The target is the plasmid maintenance system antidote protein VapI from Micrococcales, possibly a single domain of it.

Target sequence: MPNRNGSTLLDRTVAGEVRAEIARHRDVSVSHIAEALDIRRATLSARLNGHVPFSPSLLSDVAQLLGTSASALTARAEALIANSDRASA

Starting nanobody, numbered sequentially along the chain: QVQLQESGGGLVQPGGSLRLSCAASGSISRIDSMGWYRQTPGNQRELVATINAVGKAKYADSLKGRFTISRENAENTVYLQMNSLKPEDTAIYYCKYSVLINNKGSTDYWGQGTQVTVSS

Predicted structure:
Amino acid sequence: MPNRNGSTLLDRTVAGEVRAEIARHRDVSVSHIAEALDIRRATLSARLNGHVPFSPSLLSDVAQLLGTSASALTARAEALIANSDRASA
Amino acid sequence: QVQLQESGGGLVQPGGSLRLSCAASGSISRIDSMGWYRQTPGNQRELVATINAVGKAKYADSLKGRFTISRENAENTVYLQMNSLKPEDTAIYYCKYSVLINNKGSTDYWGQGTQVTVSS
């Protein structure tokens, strides 16, 4: 179901996986990523909180800074949703 | 911890071109910025251009259009293509590598500098 500006379950799950990936890096913060990308911290925070979906380009940029890829993070999110659906069914 | 090696400087005629290279080695960060600064005697180093880890570039306003910064992440190398060179571009050009360390902000590393001389 869309949330503020059309966020879906997949969009929110992707945001969760990005947050998890940031947490794995002790020397990385939301502020550091925003600075490195030359964007406002609030802009990045809105995506991380699931209020606004990540664009493909922003997701790719963030993933690259974290040493991974947009495709890897999206695949992780899809796997979580698939496992939840299987467990529900 | 990070070591920088510039190359590509030299003497060139007005209107000519040069390509500077800088390779970073040592403890490389994934969240970094690379750039070029230049300095003439008696003056502070001034920004020429920077490029972040995802390829976003910034230029000093007066140099936009003549200079192009690029980077090759697999080699941790940054380049500065300098076209339409003018005598006022004569300076020592320094490579800078900025790395984020442990949420305390960034740490800057500087190369030794390479001389660019634009002269008839």

All structures here are computer models, and the binding outcomes are predictions drawn from them, not measurements.

## Step 1: N52D

The binder's Asn52 sits in CDR2, with unknown contacts because the starting nanobody has no reliable placement on the target. If the binder carried N52D, would its predicted binding get stronger?

No, it would weaken instead. The variant also lacks a reliable placement, so contacts cannot explain the effect of the added negative charge. The starting design remains the parent sequence.

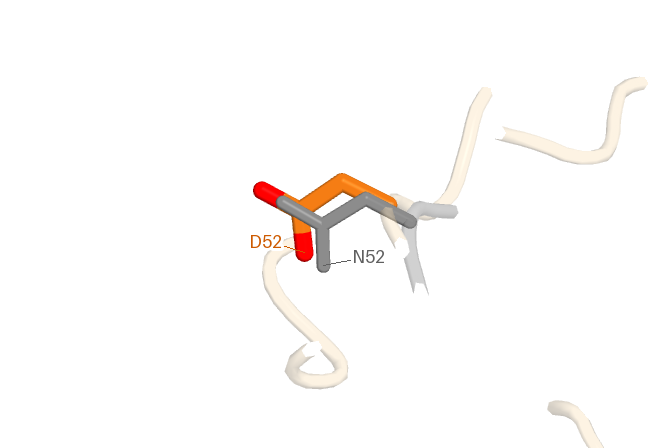
N52D on superimposed binders, with no target residue close enough to draw; in close-ups the old side chain is gray, the new one orange and target residues blue. Here and below, any dashes link polar atoms that lie close in one sampled model; the text goes by what most predictions agree on, which may be fewer bonds.

## Step 2: I31V and G105I

The binder's Ile31 (CDR1) and Gly105 (CDR3) have no established partners. Does pairing I31V with G105I reduce predicted binding?

Yes, it reduces it. One swap trims a hydrophobic side chain and the other replaces flexible glycine with a branched residue, but the complex stays too uncertain to blame either. Neither is kept.

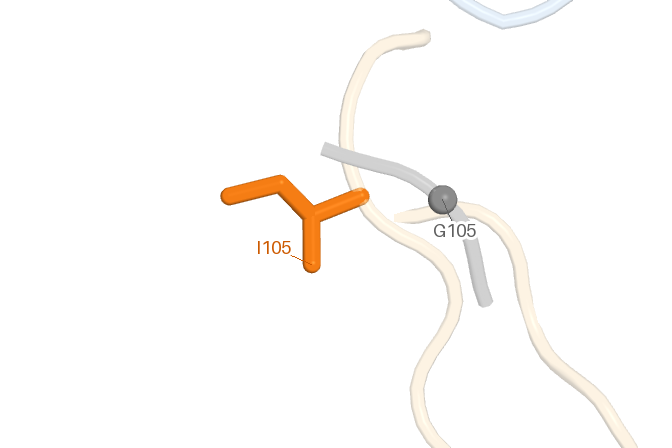
G105I on superimposed binders, with no target residue within drawing range.

## Step 3: I31P and K56R

The contacts of the binder's Ile31 and of Lys56, in CDR2, are unknown. Is predicted binding lower or higher after I31P and K56R?

Lower. Proline restricts the backbone and arginine keeps the positive charge, but with no trustworthy arrangement the cause is unclear. The parent sequence stays.

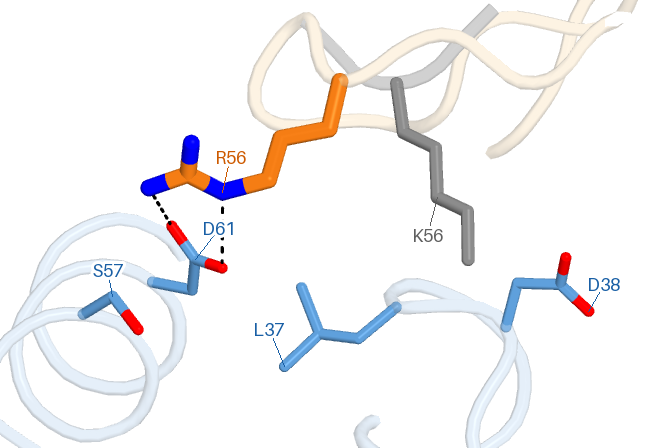
K56R with target residues Leu37, Asp38, Ser57 and Asp61.

## Step 4: R30I and N103Q

The binder's Arg30 (CDR1) and Asn103 (CDR3) have no defined contacts. Do R30I and N103Q together improve predicted affinity?

No, it drops. The pair removes a charge and lengthens an amide side chain, yet the model offers no dependable contacts to explain the loss. Both are discarded.

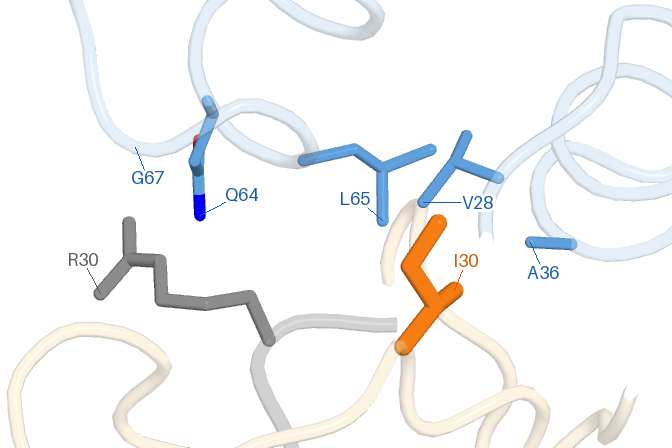
R30I with target residues Val28, Ala36, Gln64, Leu65 and Gly67.

## Step 5: I31L and D32N

The binder's Ile31 and Asp32 are CDR1 neighbors without known partners. Is the variant with I31L and D32N predicted to bind more tightly or more loosely than the parent sequence?

More tightly, and the model now settles on a placement. Leu31 rests against the target's Val28, His32 and Ala36, while Asn32 makes no lasting contact. Leucine's shape may suit this largely nonpolar patch, and losing a negative charge may also help; the two effects cannot be separated. This becomes the parent sequence.

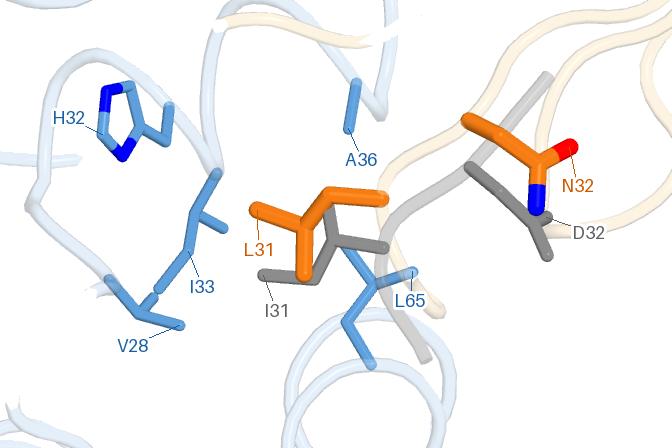
I31L and D32N with target residues Val28, His32, Ile33, Ala36 and Leu65.

## Step 6: I101L

The binder's Ile101, in CDR3, only grazes the target's His32. If I101L is introduced, does predicted binding go down?

No, it holds about steady. Leu101 has no consistent target contact, suggesting that the original touch contributes little. The parent sequence keeps Ile101.

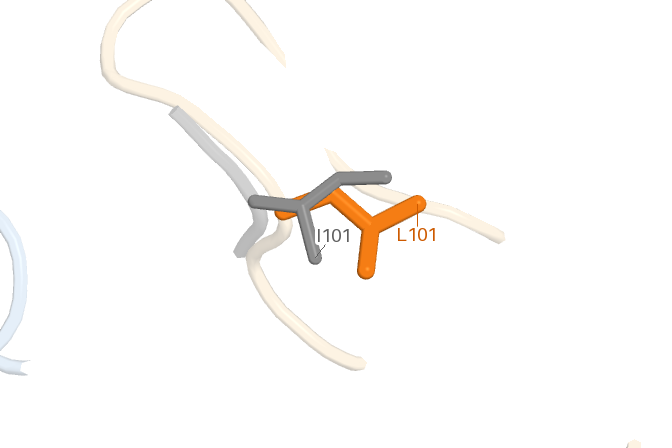
I101L, with no target residue near enough to draw.

## Step 7: R30Y

The binder's Arg30 lies against the target's Leu65 and Gly67. Would R30Y strengthen predicted binding?

No, it would weaken it sharply, and the binder loses its defined placement. A flexible, positively charged arginine may fit the end of this target helix in a way that a rigid aromatic ring cannot. Arg30 stays.

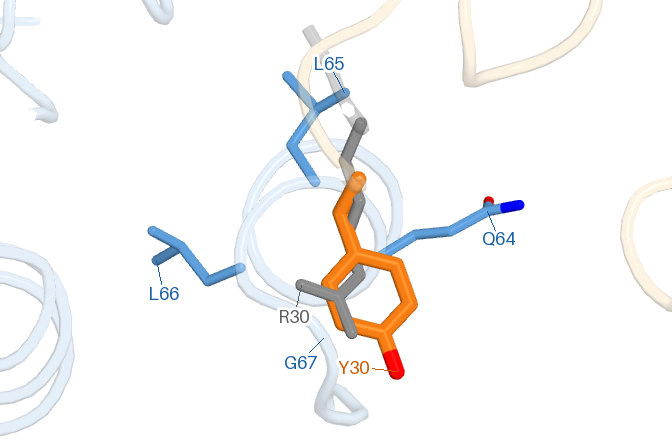
R30Y with target residues Gln64, Leu65, Leu66 and Gly67.

## Step 8: N52D

In the current parent sequence, Asn52 hydrogen-bonds to the backbone of the target's Ala36. Does N52D reduce predicted binding in this setting?

Yes, it reduces it greatly, leaving no reliable complex. Asparagine can donate a hydrogen bond to a backbone carbonyl, whereas charged aspartate cannot and may also be repelled by the target's nearby Asp38. The swap, unfavorable in both backgrounds, is dropped.

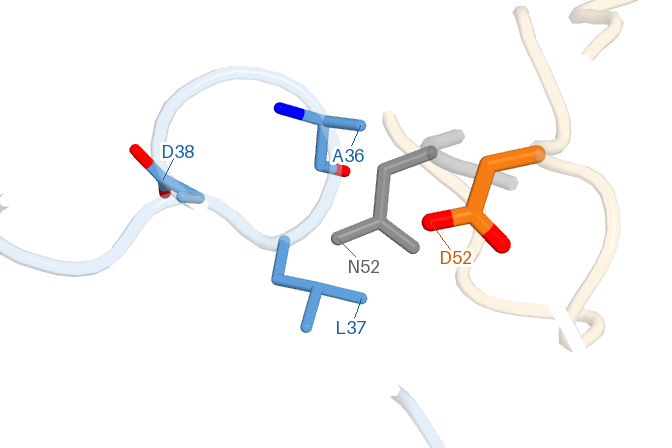
N52D with target residues Ala36, Leu37 and Asp38.

## Step 9: V54H and K56W

In CDR2, the binder's Val54 nestles against the target's Leu37, Asp61 and Leu65, while Lys56 brushes the target's Asp38. Is predicted binding lower or higher after V54H and K56W?

Much lower, and the placement becomes uncertain. Histidine may crowd the valine's site, and tryptophan removes a positive charge beside an acidic residue. Either could be responsible, and neither is kept.

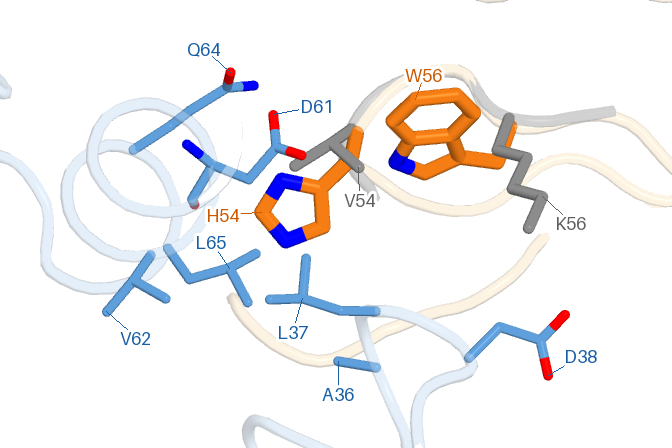
V54H and K56W on superimposed binders, with target residues including Leu37, Asp38, Asp61 and Leu65.

## Step 10: V54L

The binder's Val54 still meets the target's Leu37, Asp61 and Leu65. Does V54L alone improve predicted affinity?

No, it drops steeply, and the model no longer places the binder with confidence. Leucine is also hydrophobic, but longer and differently branched, so the site probably demands a compact shape. That reading also fits the histidine variant. Val54 is retained.

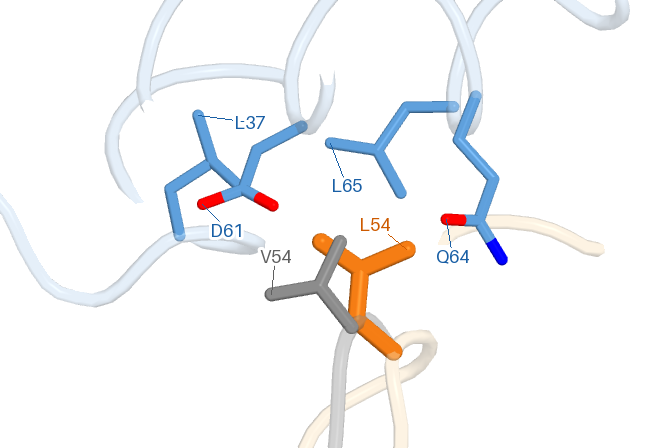
V54L with target residues Leu37, Asp61, Gln64 and Leu65.

## Step 11: A53Y

The binder's Ala53, in CDR2, lightly touches the target's Ala36, Gln64 and Leu65. Is the A53Y variant predicted to bind more tightly or more loosely than the parent sequence?

More tightly. Tyr53 lies against the target's Leu65, probably covering nonpolar surface that alanine hardly reaches. Other binder residues adjust: Leu31 gains the target's Leu65 and loses Ala36, and Val54 gains the target's Gln64. A53Y joins the parent sequence.

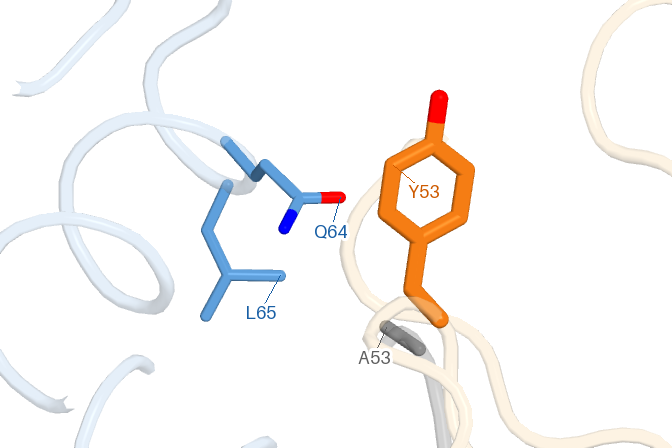
A53Y with target residues Gln64 and Leu65.

## Step 12: Y53R

The binder's Tyr53 now leans on the target's Leu65. If Y53R is introduced, does predicted binding go down?

Yes, it falls a long way, and no dependable placement remains. Size alone is apparently insufficient: a charged side chain probably makes a poorer partner for leucine than a flat ring does. Tyr53 stays.

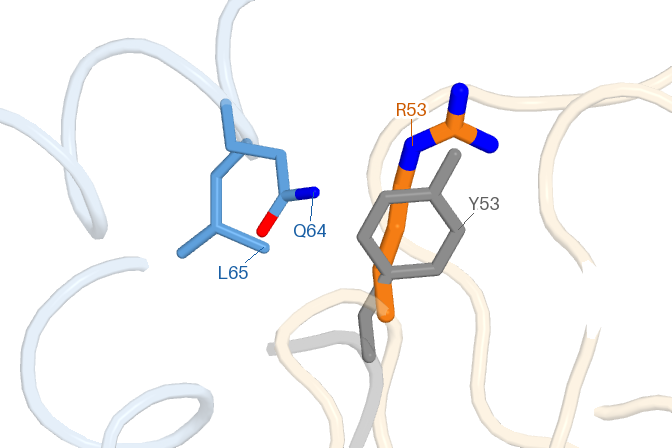
Y53R with target residues Gln64 and Leu65.

## Step 13: Y53D and L100I

The binder's Tyr53 covers the target's Leu65, and Leu100, in CDR3, presses against the target's His32, Glu35 and Ala36. With Y53D and L100I, would predicted binding get stronger?

No, it would become far weaker, with the complex poorly defined. Aspartate, like arginine, puts a charge where the ring was, while isoleucine's earlier branch may fit the target helix less well. Their shares of the loss are unknown, and both are discarded.

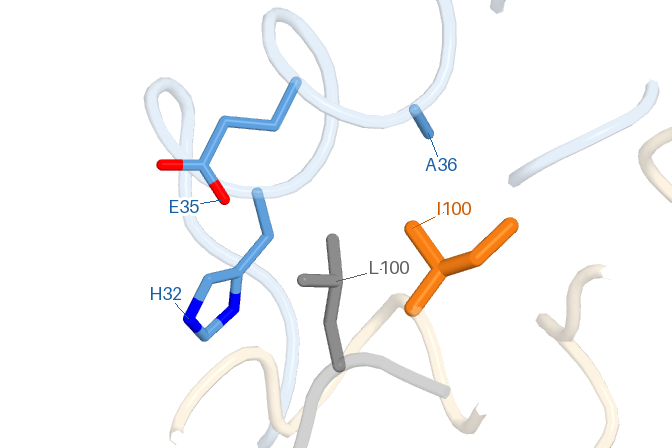
L100I with target residues His32, Glu35 and Ala36.

## Step 14: N102S

The binder's Asn102, in CDR3, makes only glancing contact with the target's His32. Does N102S reduce predicted binding?

No, binding roughly holds. Ser102 skims the same histidine, so either small polar residue seems adequate in this parent sequence. Asn102 is retained.

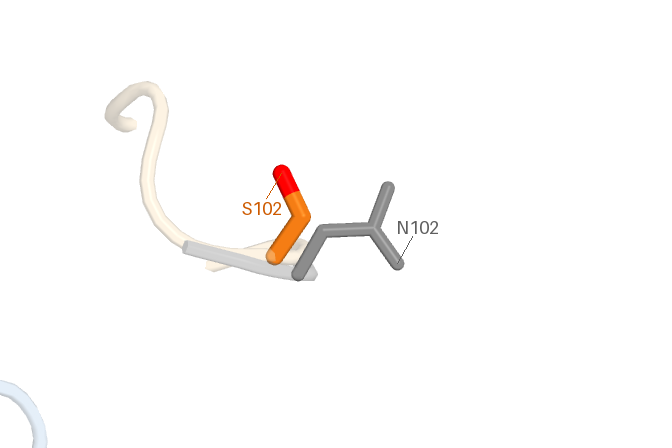
N102S, with no target residue within drawing range.

## Step 15: R30K and L31A

The binder's Arg30 contacts the target's Leu65 and Gly67, and Leu31 also rests on that leucine. Is predicted binding lower or higher after R30K and L31A?

Far lower, with no convincing placement. Lysine preserves the charge but lacks arginine's broad guanidinium tip, and alanine gives up most of leucine's hydrophobic surface. Either change could loosen the hold around the target's Leu65. The parent sequence is unchanged.

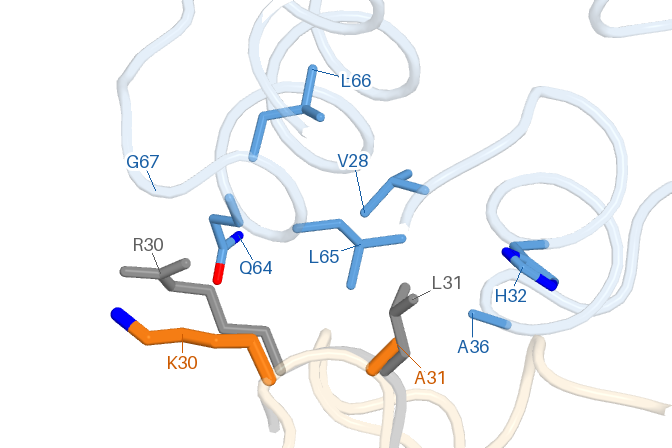
R30K and L31A on superimposed binders, with target residues including Val28, His32, Leu65 and Gly67.

## Step 16: N103Q

The binder's Asn103 just reaches the target's His32. Does N103Q on its own improve predicted affinity?

No, it is essentially steady. The longer Gln103 brushes the target's Ser31, His32 and Glu35, but such faint contacts at the rim seem to add little. The swap is not carried forward.

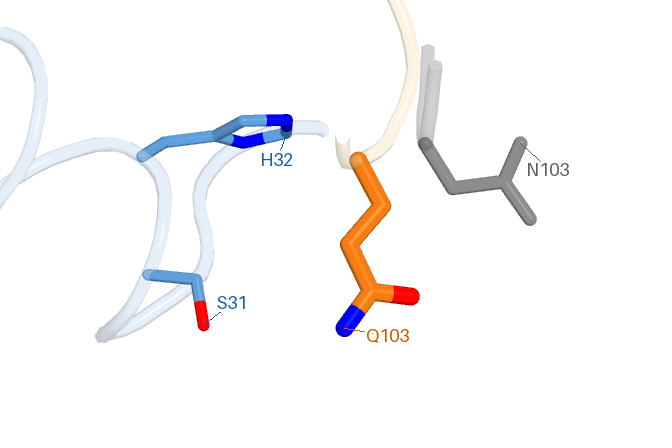
N103Q with target residues Ser31 and His32.

## Step 17: L31F

The binder's Leu31 sits against the target's Leu65. Is the L31F variant predicted to bind more tightly or more loosely than the parent sequence?

Much more tightly. Phe31 spans the target's Val28, His32, Ile33, Ala36 and Leu65, so its ring probably fills a hollow between helices that leucine only partly occupies. CDR3 gains contacts too, which may contribute. The backbone of the binder's Leu100 hydrogen-bonds to the target's His32, and the binder's Asn102 lies against the target's Asp27 and hydrogen-bonds to its backbone. L31F is kept.

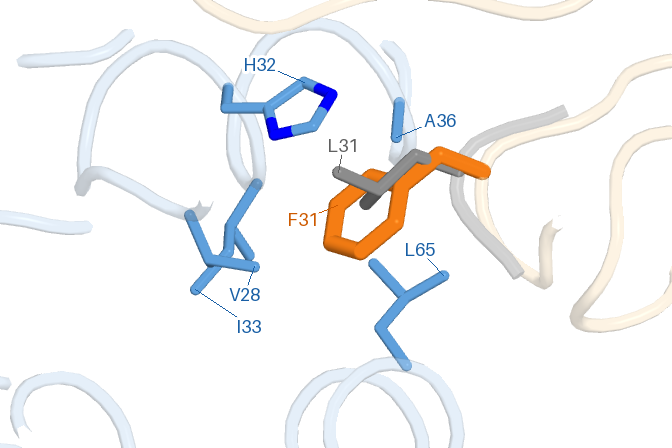
L31F with target residues Val28, His32, Ile33, Ala36 and Leu65.

## What the predictions favor

The best design carries I31F, D32N and A53Y. It has a confidently modeled interface and is predicted to bind far better than the starting nanobody.

Final sequence: QVQLQESGGGLVQPGGSLRLSCAASGSISRFNSMGWYRQTPGNQRELVATINYVGKAKYADSLKGRFTISRENAENTVYLQMNSLKPEDTAIYYCKYSVLINNKGSTDYWGQGTQVTVSS

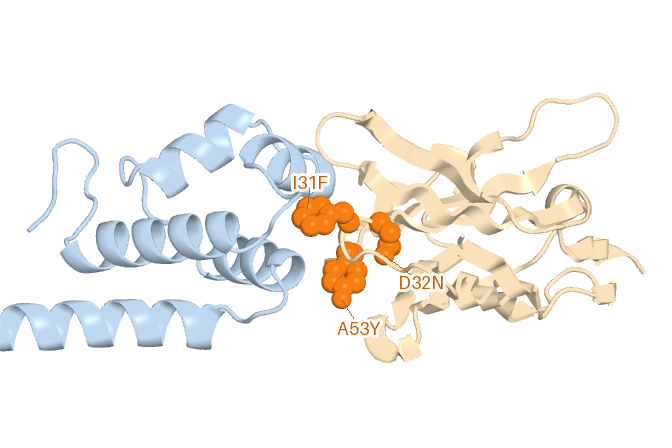
The whole final complex, with the target pale blue, the binder pale orange and side chains that differ from the start as orange spheres.

The predictions favor covering the target's nonpolar surface around Val28, Ile33, Ala36, Leu37 and Leu65 with well-fitted side chains. On the binder, that means phenylalanine at position 31, tyrosine at 53 against the target's Gln64 and Leu65, and compact valine at 54. The binder's Leu100 adds packing along the target's His32, Glu35 and Ala36, though it is never varied alone.

Polar contacts surround this core. The binder's Arg30 and Asn52 hydrogen-bond to the target backbone at Leu65 and Ala36, respectively, and its Lys56 and Lys58 form salt bridges with the target's Asp38. The binder's Asn102 hydrogen-bonds to the target's Asp27, Ser29 and His32, although serine serves about as well before Phe31 is present.

In the binder, the models argue against tyrosine at 30, aspartate at 52, a charged residue at 53 and anything bulkier than valine at 54. Conservative swaps at 101 and 103 make little predicted difference.